# Reading substitutions in a minibinder against a CheW-like domain

The target is a CheW-like domain-containing protein from unclassified Betaproteobacteria, and the sequence shown may be just one domain of it. All structures and outcomes here are computed predictions, not measurements.

Target sequence: MVRKTSLREFQQALAAKIADAGGETAPHARLGVQSGGRLWLIRLDEAGEVLPVPEITPVPLTRPWFIGMANIRGNLASVVDFAGFIGETATERAPGCRLVLFAESFRIHSGLVVERMMGLRNILQFSAEPEGADRPWIRATFRDNEARRWYELDVRALVSDDDFLQVGI

Starting binder: SAYEEMINASGESKEGKAILKIILMVRHTARVAEEDPKKARRLYNKVRKLVEKFVKENGEKKAKGLKELLDDLDAFVEQREQ

Structure prediction before any mutation:
Amino acid sequence: MVRKTSLREFQQALAAKIADAGGETAPHARLGVQSGGRLWLIRLDEAGEVLPVPEITPVPLTRPWFIGMANIRGNLASVVDFAGFIGETATERAPGCRLVLFAESFRIHSGLVVERMMGLRNILQFSAEPEGADRPWIRATFRDNEARRWYELDVRALVSDDDFLQVGI
Amino acid sequence: SAYEEMINASGESKEGKAILKIILMVRHTARVAEEDPKKARRLYNKVRKLVEKFVKENGEKKAKGLKELLDDLDAFVEQREQ
């Protein structure tokens, strides 16, 4: 009898197959977001669901950038203001704000509030820059055709980062 | 979903946009299948038509990976229908 495949297992298997299924386009596609005065790129296999910002319950004695907990279809997720985390002015809530959950493969119920979605971007059309990765969770830095700088987020490094994990004060 | 606006912002070729759309819809359909298998079956049928169009326009060899994803999605949805 074939065992029932979980959503996490399915998404994990899908992520492994993207290079085979997506030709040259999908491995180089990134989710673009704006946060903390910077433009960010997130690999499709590291980003999960993108949602409007839900109602968030604050948690006492946590860093200001730790916004709190949200109920997402019956599962509690921790919600981080990414701009606040990187040391910039806290994100102002506006209709364009989004919650970007981390991919199901990380087995983490957490996500980032960002100021705005910037659409999917193909980094083959960008120029890589040797400088600009000033944090351990920045994988690479790029310039687009309009000379705007983009920072590629390393989600695995972020969710393991000591500063990110220290939500208590 | 709002993914169509995001895909159009990518600047990709017609072939590249089609691949991205199919991948994003597969991910979405799988999430829906956890809560609403009937809706997921309807979404699966939309994905199947997109893959069939891709085969027609680009050939069977280029579509091999996409057809494998479609088969995986079919099985995933079927498990939730039973």
């Amino acid at each position: 009898m074939v065992r029932k495949t979980s959503l996490r297992e399915f998404q994990q298997a899908l992520a492994a197959k993207i290079a085979d299924a997506g030709g040259e386009t999908a491995p180089h596609a990134r989710l673009g977001v704006q946060s903390g005065g910077r433009l960010w790129l997130i690999r499709l296999d590291e980003a999960g669901e993108v949602l409007p910002v839900p109602e968030i319950t604050p948690v006492p004695l946590t860093r200001p950038w730790f916004i709190g907990m949200a109920n997402i279809r019956g599962n509690l997720a921790s919600v981080v203001d990414f701009a606040g985390f990187i040391g910039e002015t806290a994100t102002e809530r506006a209709p364009g704000c989004r919650l970007v959950l981390f991919a199901e493969s990380f087995r983490i119920h957490s996500g980032l509030v960002v100021e705005r979605m910037m659409g999917l971007r193909n980094i083959l059309q960008f120029s890589a820059e040797p400088e600009g990765a000033d944090r351990p969770w920045i994988r690479a830095t790029f310039r687009d055709n309009e000379a705007r700088r983009w920072y590629e987020l390393d989600v695995r490094a972020l969710v393991s980062d000591d500063d990110f994990l220290q939500v208590g004060i | 979903s709002a993914y169509e606006e995001m895909i159009n912002a990518s600047g990709e070729s017609k072939e590249g946009k089609a691949i991205l759309k199919i991948i994003l819809m597969v991910r979405h359909t799988a999430r829906v299948a956890e809560e609403d298998p009937k809706k997921a079956r309807r979404l699966y049928n939309k994905v199947r038509k997109l893959v069939e169009k891709f085969v027609k326009e680009n050939g069977e060899k280029k579509a091999k990976g996409l057809k494998e994803l479609l088969d995986d999605l079919d099985a995933f949805v079927e498990q939730r229908e039973q």

The starting design is an 82-residue helical minibinder. Its helices 2 and 4 lie against the target's helical stretch around Phe10, Leu14 and Ala21. Helix 1 and the following loop meet the target strand carrying Leu120. Binder Arg31, Glu35 and Asp72 form salt bridges with target Glu104, Arg73 and Lys17, respectively.

Each design is made from, and compared with, the best one so far, called the template.

## Design 1: A9P/I23M/E34A

Binder Ala9 and Ile23 only graze the target, while Glu34 packs against target Leu7 and hydrogen-bonds to its backbone. Do these substitutions strengthen predicted binding?

Prediction: No, binding weakens greatly, and no reliable pose emerges. Proline may disturb helix 1, and alanine cannot make the glutamate's hydrogen bond, but their effects are not separated.

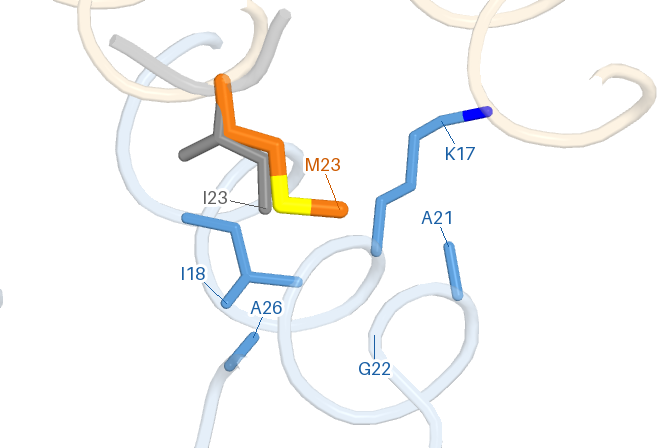
I23M near target Ile18, Gly22 and Ala26, with the old side chain gray, the new one orange and target residues blue. In every panel, a dashed line is a polar contact in that particular model; the description keeps to bonds found in a majority of the models.

## Design 2: L20F

Binder Leu20, in helix 2, rests on target Thr25 and Ala26. Is the binder improved by phenylalanine here?

Prediction: It appears not; binding worsens and the pose becomes uncertain. The site may suit leucine's shape better than a rigid ring.

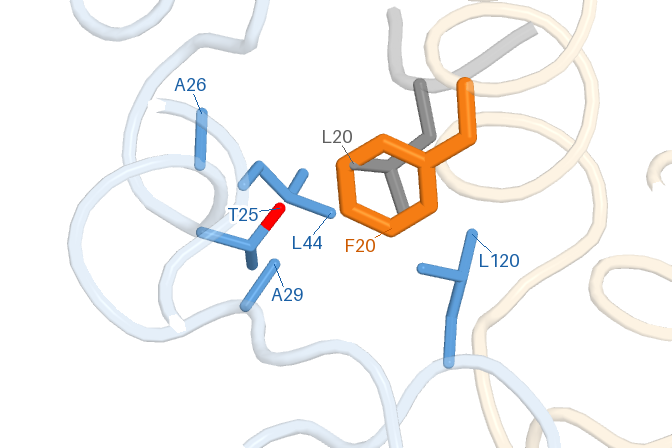
L20F beside target Thr25, Ala26 and Leu120.

## Design 3: S10P/I23V/D72E

Binder Ser10 makes a backbone hydrogen bond with target Leu120, Ile23 brushes target Gly22 and Ala26, and Asp72 pairs with target Lys17. Does this variant gain or lose predicted affinity?

Prediction: It loses a great deal, with no dependable pose. Proline restricts the loop and lacks a backbone NH, making it one plausible cause among three.

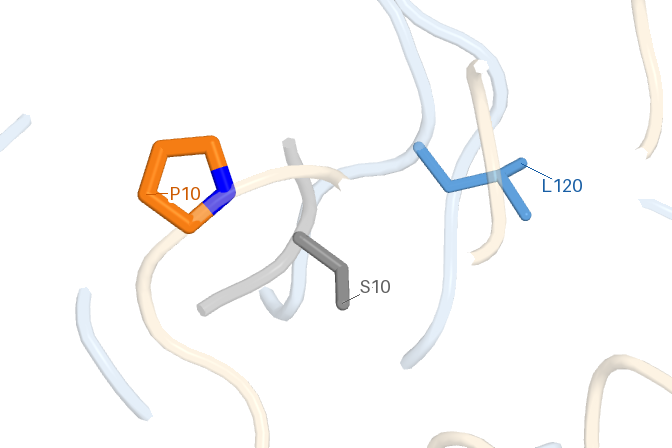
S10P near target Leu120, with the variant laid onto the template's pose.

## Design 4: A9D/E12S/L66W

Binder Ala9 skims target residues 119–121, Glu12 contacts target Thr25 and hydrogen-bonds to Asn122, and Leu66 lies on target Ala21. Do these substitutions give stronger modelled binding?

Prediction: No, binding is much weaker, and the binder cannot be placed confidently. Serine may fall short of Asn122, or tryptophan may crowd Ala21.

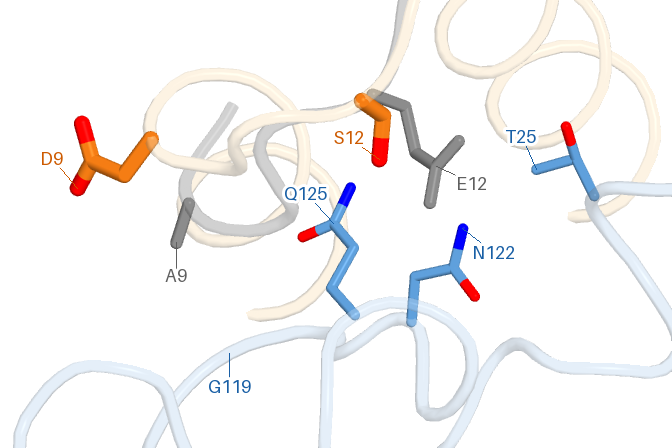
E12S and A9D near target Thr25, Gly119 and Asn122, with the variant laid onto the template's pose.

## Design 5: I19F

Binder Ile19, in helix 2, packs against target Gly22. Does phenylalanine improve the binder?

Prediction: It appears not; binding worsens sharply, leaving no trustworthy pose. Glycine lets a neighbouring helix approach closely, so there is probably little room for a ring.

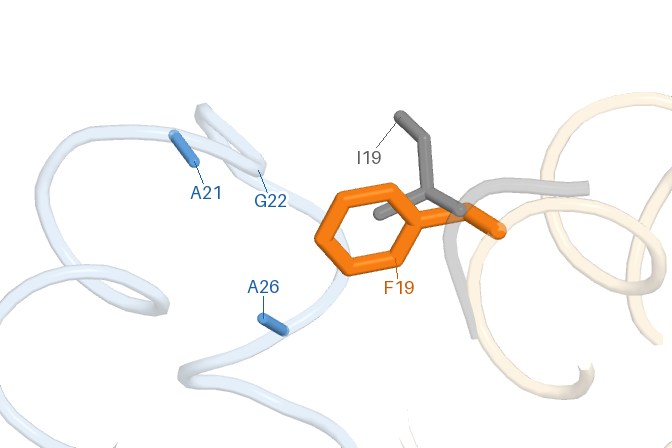
I19F opposite target Ala21, Gly22 and Ala26.

## Design 6: E12R/R31M/L66I

Binder Glu12 hydrogen-bonds to target Asn122, Arg31 touches target Leu7, Gly48 and Glu49 and pairs with Glu104, and Leu66 covers target Ala21. Does predicted affinity rise or fall?

Prediction: It falls steeply, and the pose is unresolved. Position 12 reverses charge and methionine cannot form a salt bridge, but no substitution can be blamed individually.

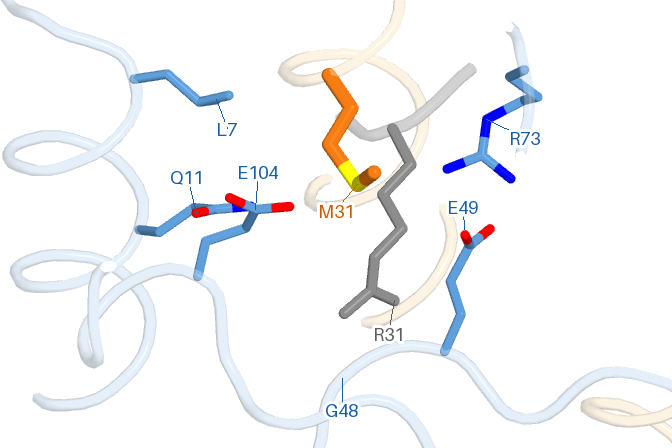
R31M near target Leu7, Glu49 and Glu104.

## Design 7: D72S

Binder Asp72, in helix 4, forms a salt bridge with target Lys17. Does serine bring stronger predicted binding?

Prediction: No, binding weakens, without a convincing pose. Losing the charge pair is a likely cause. Design 3 keeps the charge with glutamate, but its other substitutions obscure whether that suffices.

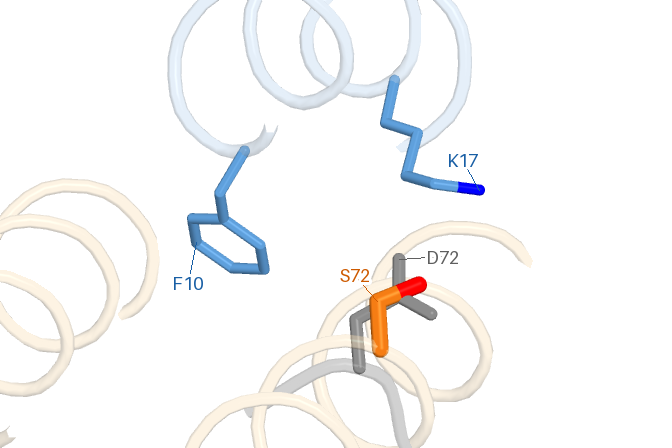
D72S near target Phe10 and Lys17.

## Design 8: L20Q/L24V/Q79T

Binder Leu20 sits on target Thr25 and Ala26, and Leu24 grazes target Leu120. Binder Gln79 touches target Lys4 and hydrogen-bonds to the Thr5 backbone. Is the binder improved by these substitutions?

Prediction: It appears not; binding is far worse and no pose is secure. Glutamine makes a hydrophobic contact polar, while valine and threonine shorten side chains and favor helices less. Any could contribute.

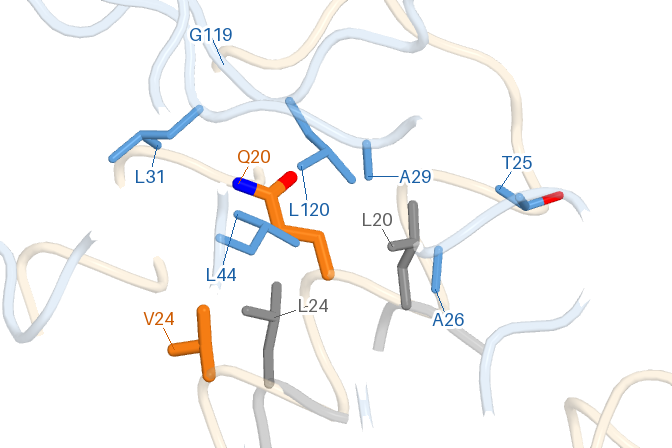
L20Q and L24V near target Thr25, Ala26, Leu44 and Leu120.

## Design 9: I23D/A30R/F76H

Binder Ile23 lightly touches target Gly22 and Ala26, Ala30 meets target Phe10, and Phe76 covers target residues 5–7 and Phe10. Is affinity expected to be gained or lost?

Prediction: Much is lost, and the placement is unreliable. Putting two charges near largely nonpolar surface may be costly, though histidine's share is unknown.

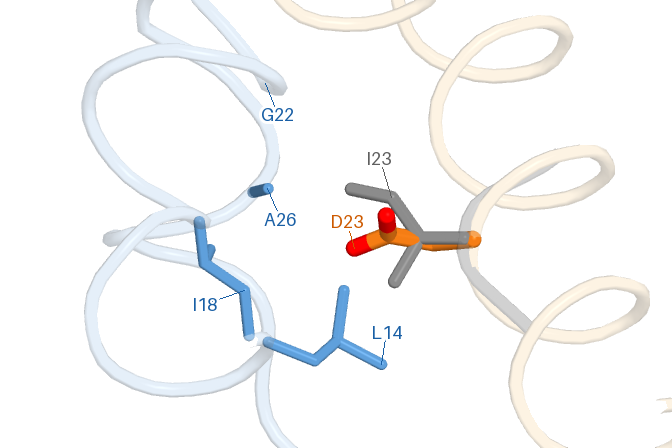
I23D near target Leu14, Ile18 and Gly22, with the variant laid onto the template's pose.

## Design 10: G11D

Binder Gly11, in the loop after helix 1, makes only glancing contact with target Gln125. Does aspartate strengthen modelled binding?

Prediction: Yes, stronger binding results, and this design becomes the template. Asp11 likewise only grazes Gln125, so contacts do not explain the gain. Replacing flexible glycine may steady the loop.

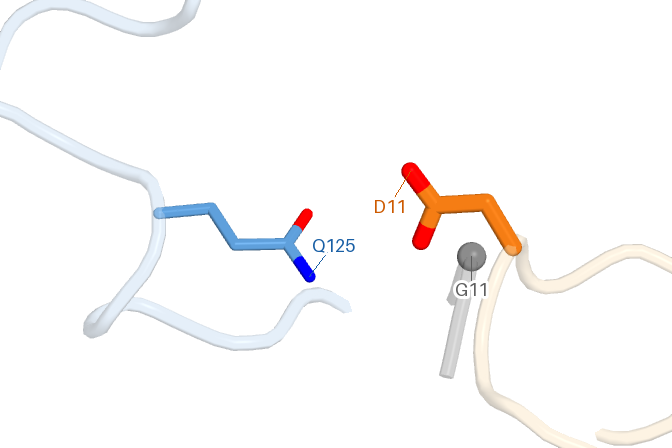
G11D near target Gln125.

## Design 11: E12F

Binder Glu12, in the same loop, lies against target Thr25 and Asn122, hydrogen-bonding to the latter. Is the binder improved by phenylalanine?

Prediction: It appears so, and E12F joins G11D in the template. Phe12 packs against target Thr25, Ala29, Leu120, Arg121 and Asn122. Covering this partly hydrophobic patch probably outweighs the lost hydrogen bond. Elsewhere, binder Arg31 switches its salt bridge from target Glu104 to Glu49 and comes near the like-charged Arg73.

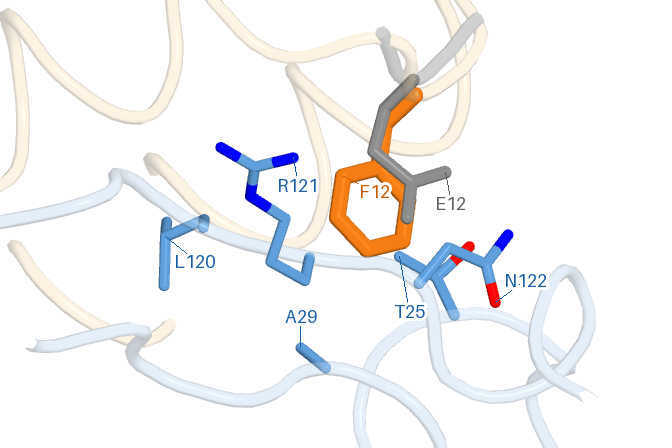
E12F among target Thr25, Ala29, Leu120, Arg121 and Asn122.

## Design 12: V26T/R31W/V55A

Binder Val26 touches target Phe10, Arg31 pairs with target Glu49 close to Arg73, and Val55 has no steady target contact. Does this variant gain or lose predicted affinity?

Prediction: It gains affinity, and all three substitutions enter the template. Thr26 still meets Phe10, and Ala55 stays off the interface. Trp31 packs on target Glu49, Ile72 and Arg73, with a backbone hydrogen bond to Arg73. Binder Arg27 and His28 gain hydrogen bonds to the target's Gly48 backbone and Glu49, respectively. Broader packing and relief of charge repulsion could explain the gain, but R31W is not tested alone.

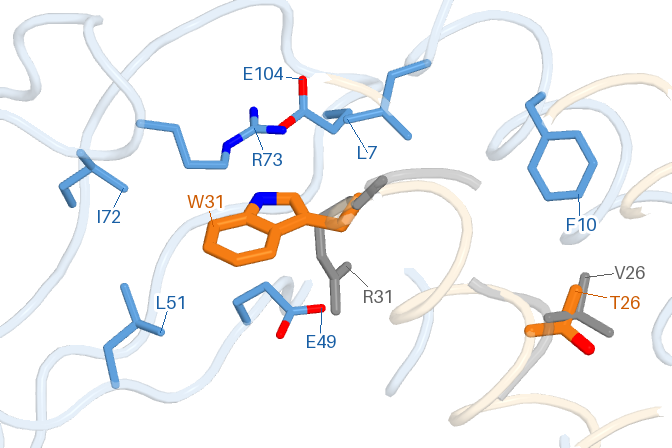
R31W and V26T with target Phe10, Glu49, Ile72 and Arg73.

## Design 13: R80Q

Binder Arg80, near the end of helix 4, hydrogen-bonds to the backbone of target Thr5. Does glutamine give stronger predicted binding?

Prediction: No; binding roughly matches the template, which is retained. Gln80 only brushes Thr5, while binder Gln79 now packs against it and binder Glu34 pairs with target Arg73. The lost bond seems dispensable or compensated.

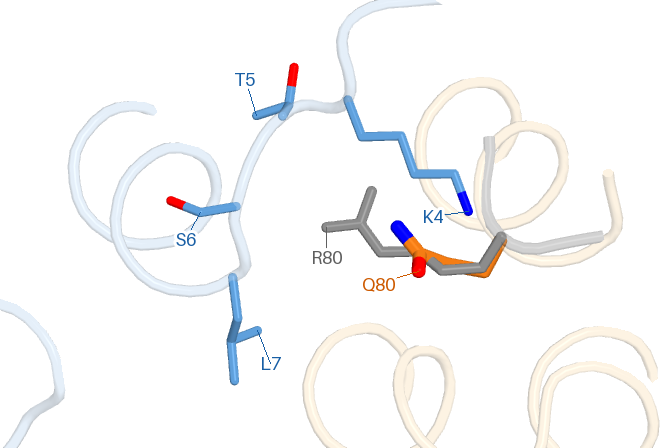
R80Q near target Lys4, Thr5 and Ser6.

## Design 14: A30P

Binder Ala30, within helix 2, rests against target Phe10. Does proline improve the binder?

Prediction: It appears not; binding worsens. Pro30 still touches Phe10, but binder Thr26 loses that contact. Binder Arg27 loses its packing on target Gln11 and its bond to the Gly48 backbone, though a few contacts form too. Proline probably distorts the helix and shifts its neighbours.

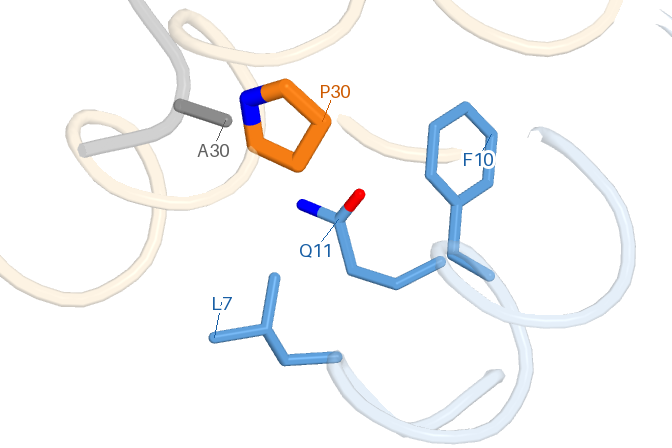
A30P beside target Leu7, Phe10 and Gln11.

## Design 15: L20A/E35R/L66F

Binder Leu20 packs on target Thr25 and Ala26, Glu35 on target Arg73, and Leu66 on target Ala21. Does modelled affinity rise or fall?

Prediction: It falls markedly. Ala20 scarcely reaches the target, Arg35 contacts Arg73 and hydrogen-bonds to its backbone, and Phe66 stays on Ala21. Binder Ala2 and Tyr3 stop packing on target Val50. A gap at position 20 fits the earlier losses on replacing Leu20, but adjacent positive charges or the bulkier Phe66 could also matter.

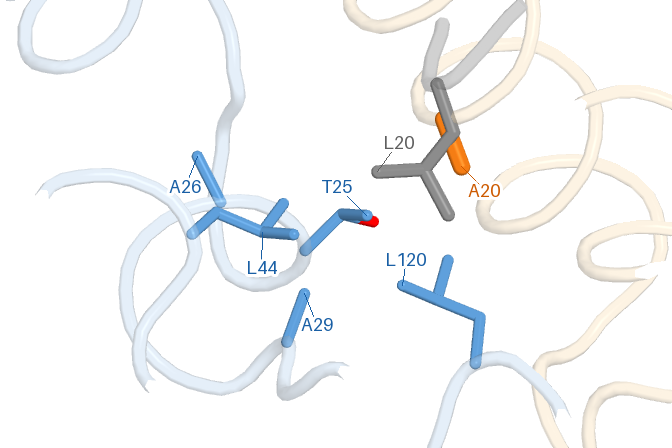
L20A near target Thr25, Ala26 and Leu120.

## Design 16: F12L/A30M/F76D

Binder Phe12 fills the patch around target Ala29 and Leu120, Ala30 touches target Phe10, and Phe76 covers target residues 5–7 and Phe10. Do these substitutions strengthen predicted binding?

Prediction: No; binding is about the same, and the template stays. Leu12 keeps the ring's contacts except target Arg121. Asp76 hardly touches the target, but Met30 reaches target Ser6, Leu7 and Phe10, perhaps taking over from Phe76. New hydrogen bonds from binder Asp11 and Ser13 may also compensate.

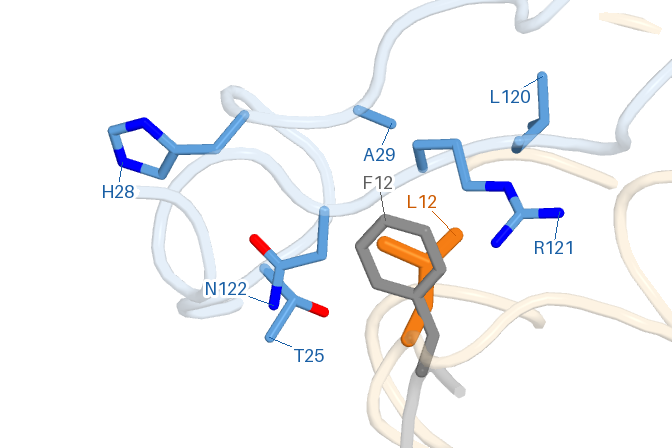
F12L among target Thr25, Ala29, Leu120 and Asn122.

## The best design

Design 12 is best overall, carrying G11D/E12F/V26T/R31W/V55A. It has a confidently modelled interface and is predicted to bind far better than the starting design.

Final binder: SAYEEMINASDFSKEGKAILKIILMTRHTAWVAEEDPKKARRLYNKVRKLVEKFAKENGEKKAKGLKELLDDLDAFVEQREQ

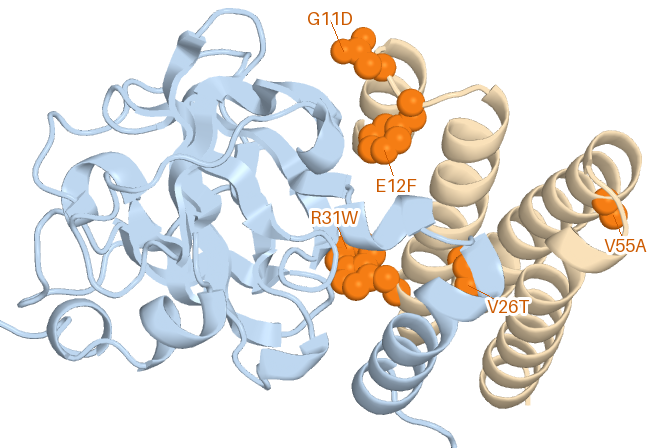
The final complex, with the target pale blue, the binder pale orange and side chains that differ from the start as orange spheres.

## What this target wants

The predictions favor close-fitting hydrophobic side chains along the interface: binder Ile19 against target Gly22, Leu20 against target Thr25 and Ala26, and a sizeable nonpolar residue at position 12 near target Ala29 and Leu120. Target Leu7 and Phe10 stay covered in the better models, by binder Phe76 or possibly Met30. Binder Trp31 against target Ile72 and Arg73 is favored as part of a combination.

Among polar residues, the predictions favor aspartate at binder position 11 and at position 72, where it pairs with target Lys17. Binder Arg27 makes several hydrogen bonds to the target backbone, although its importance is untested, while Arg80 appears replaceable.

They argue against phenylalanine at binder positions 19 and 20, serine at 72 and proline at 30. Shrinking Leu20 or making it polar also looks unfavorable, though that evidence comes only from combined substitutions.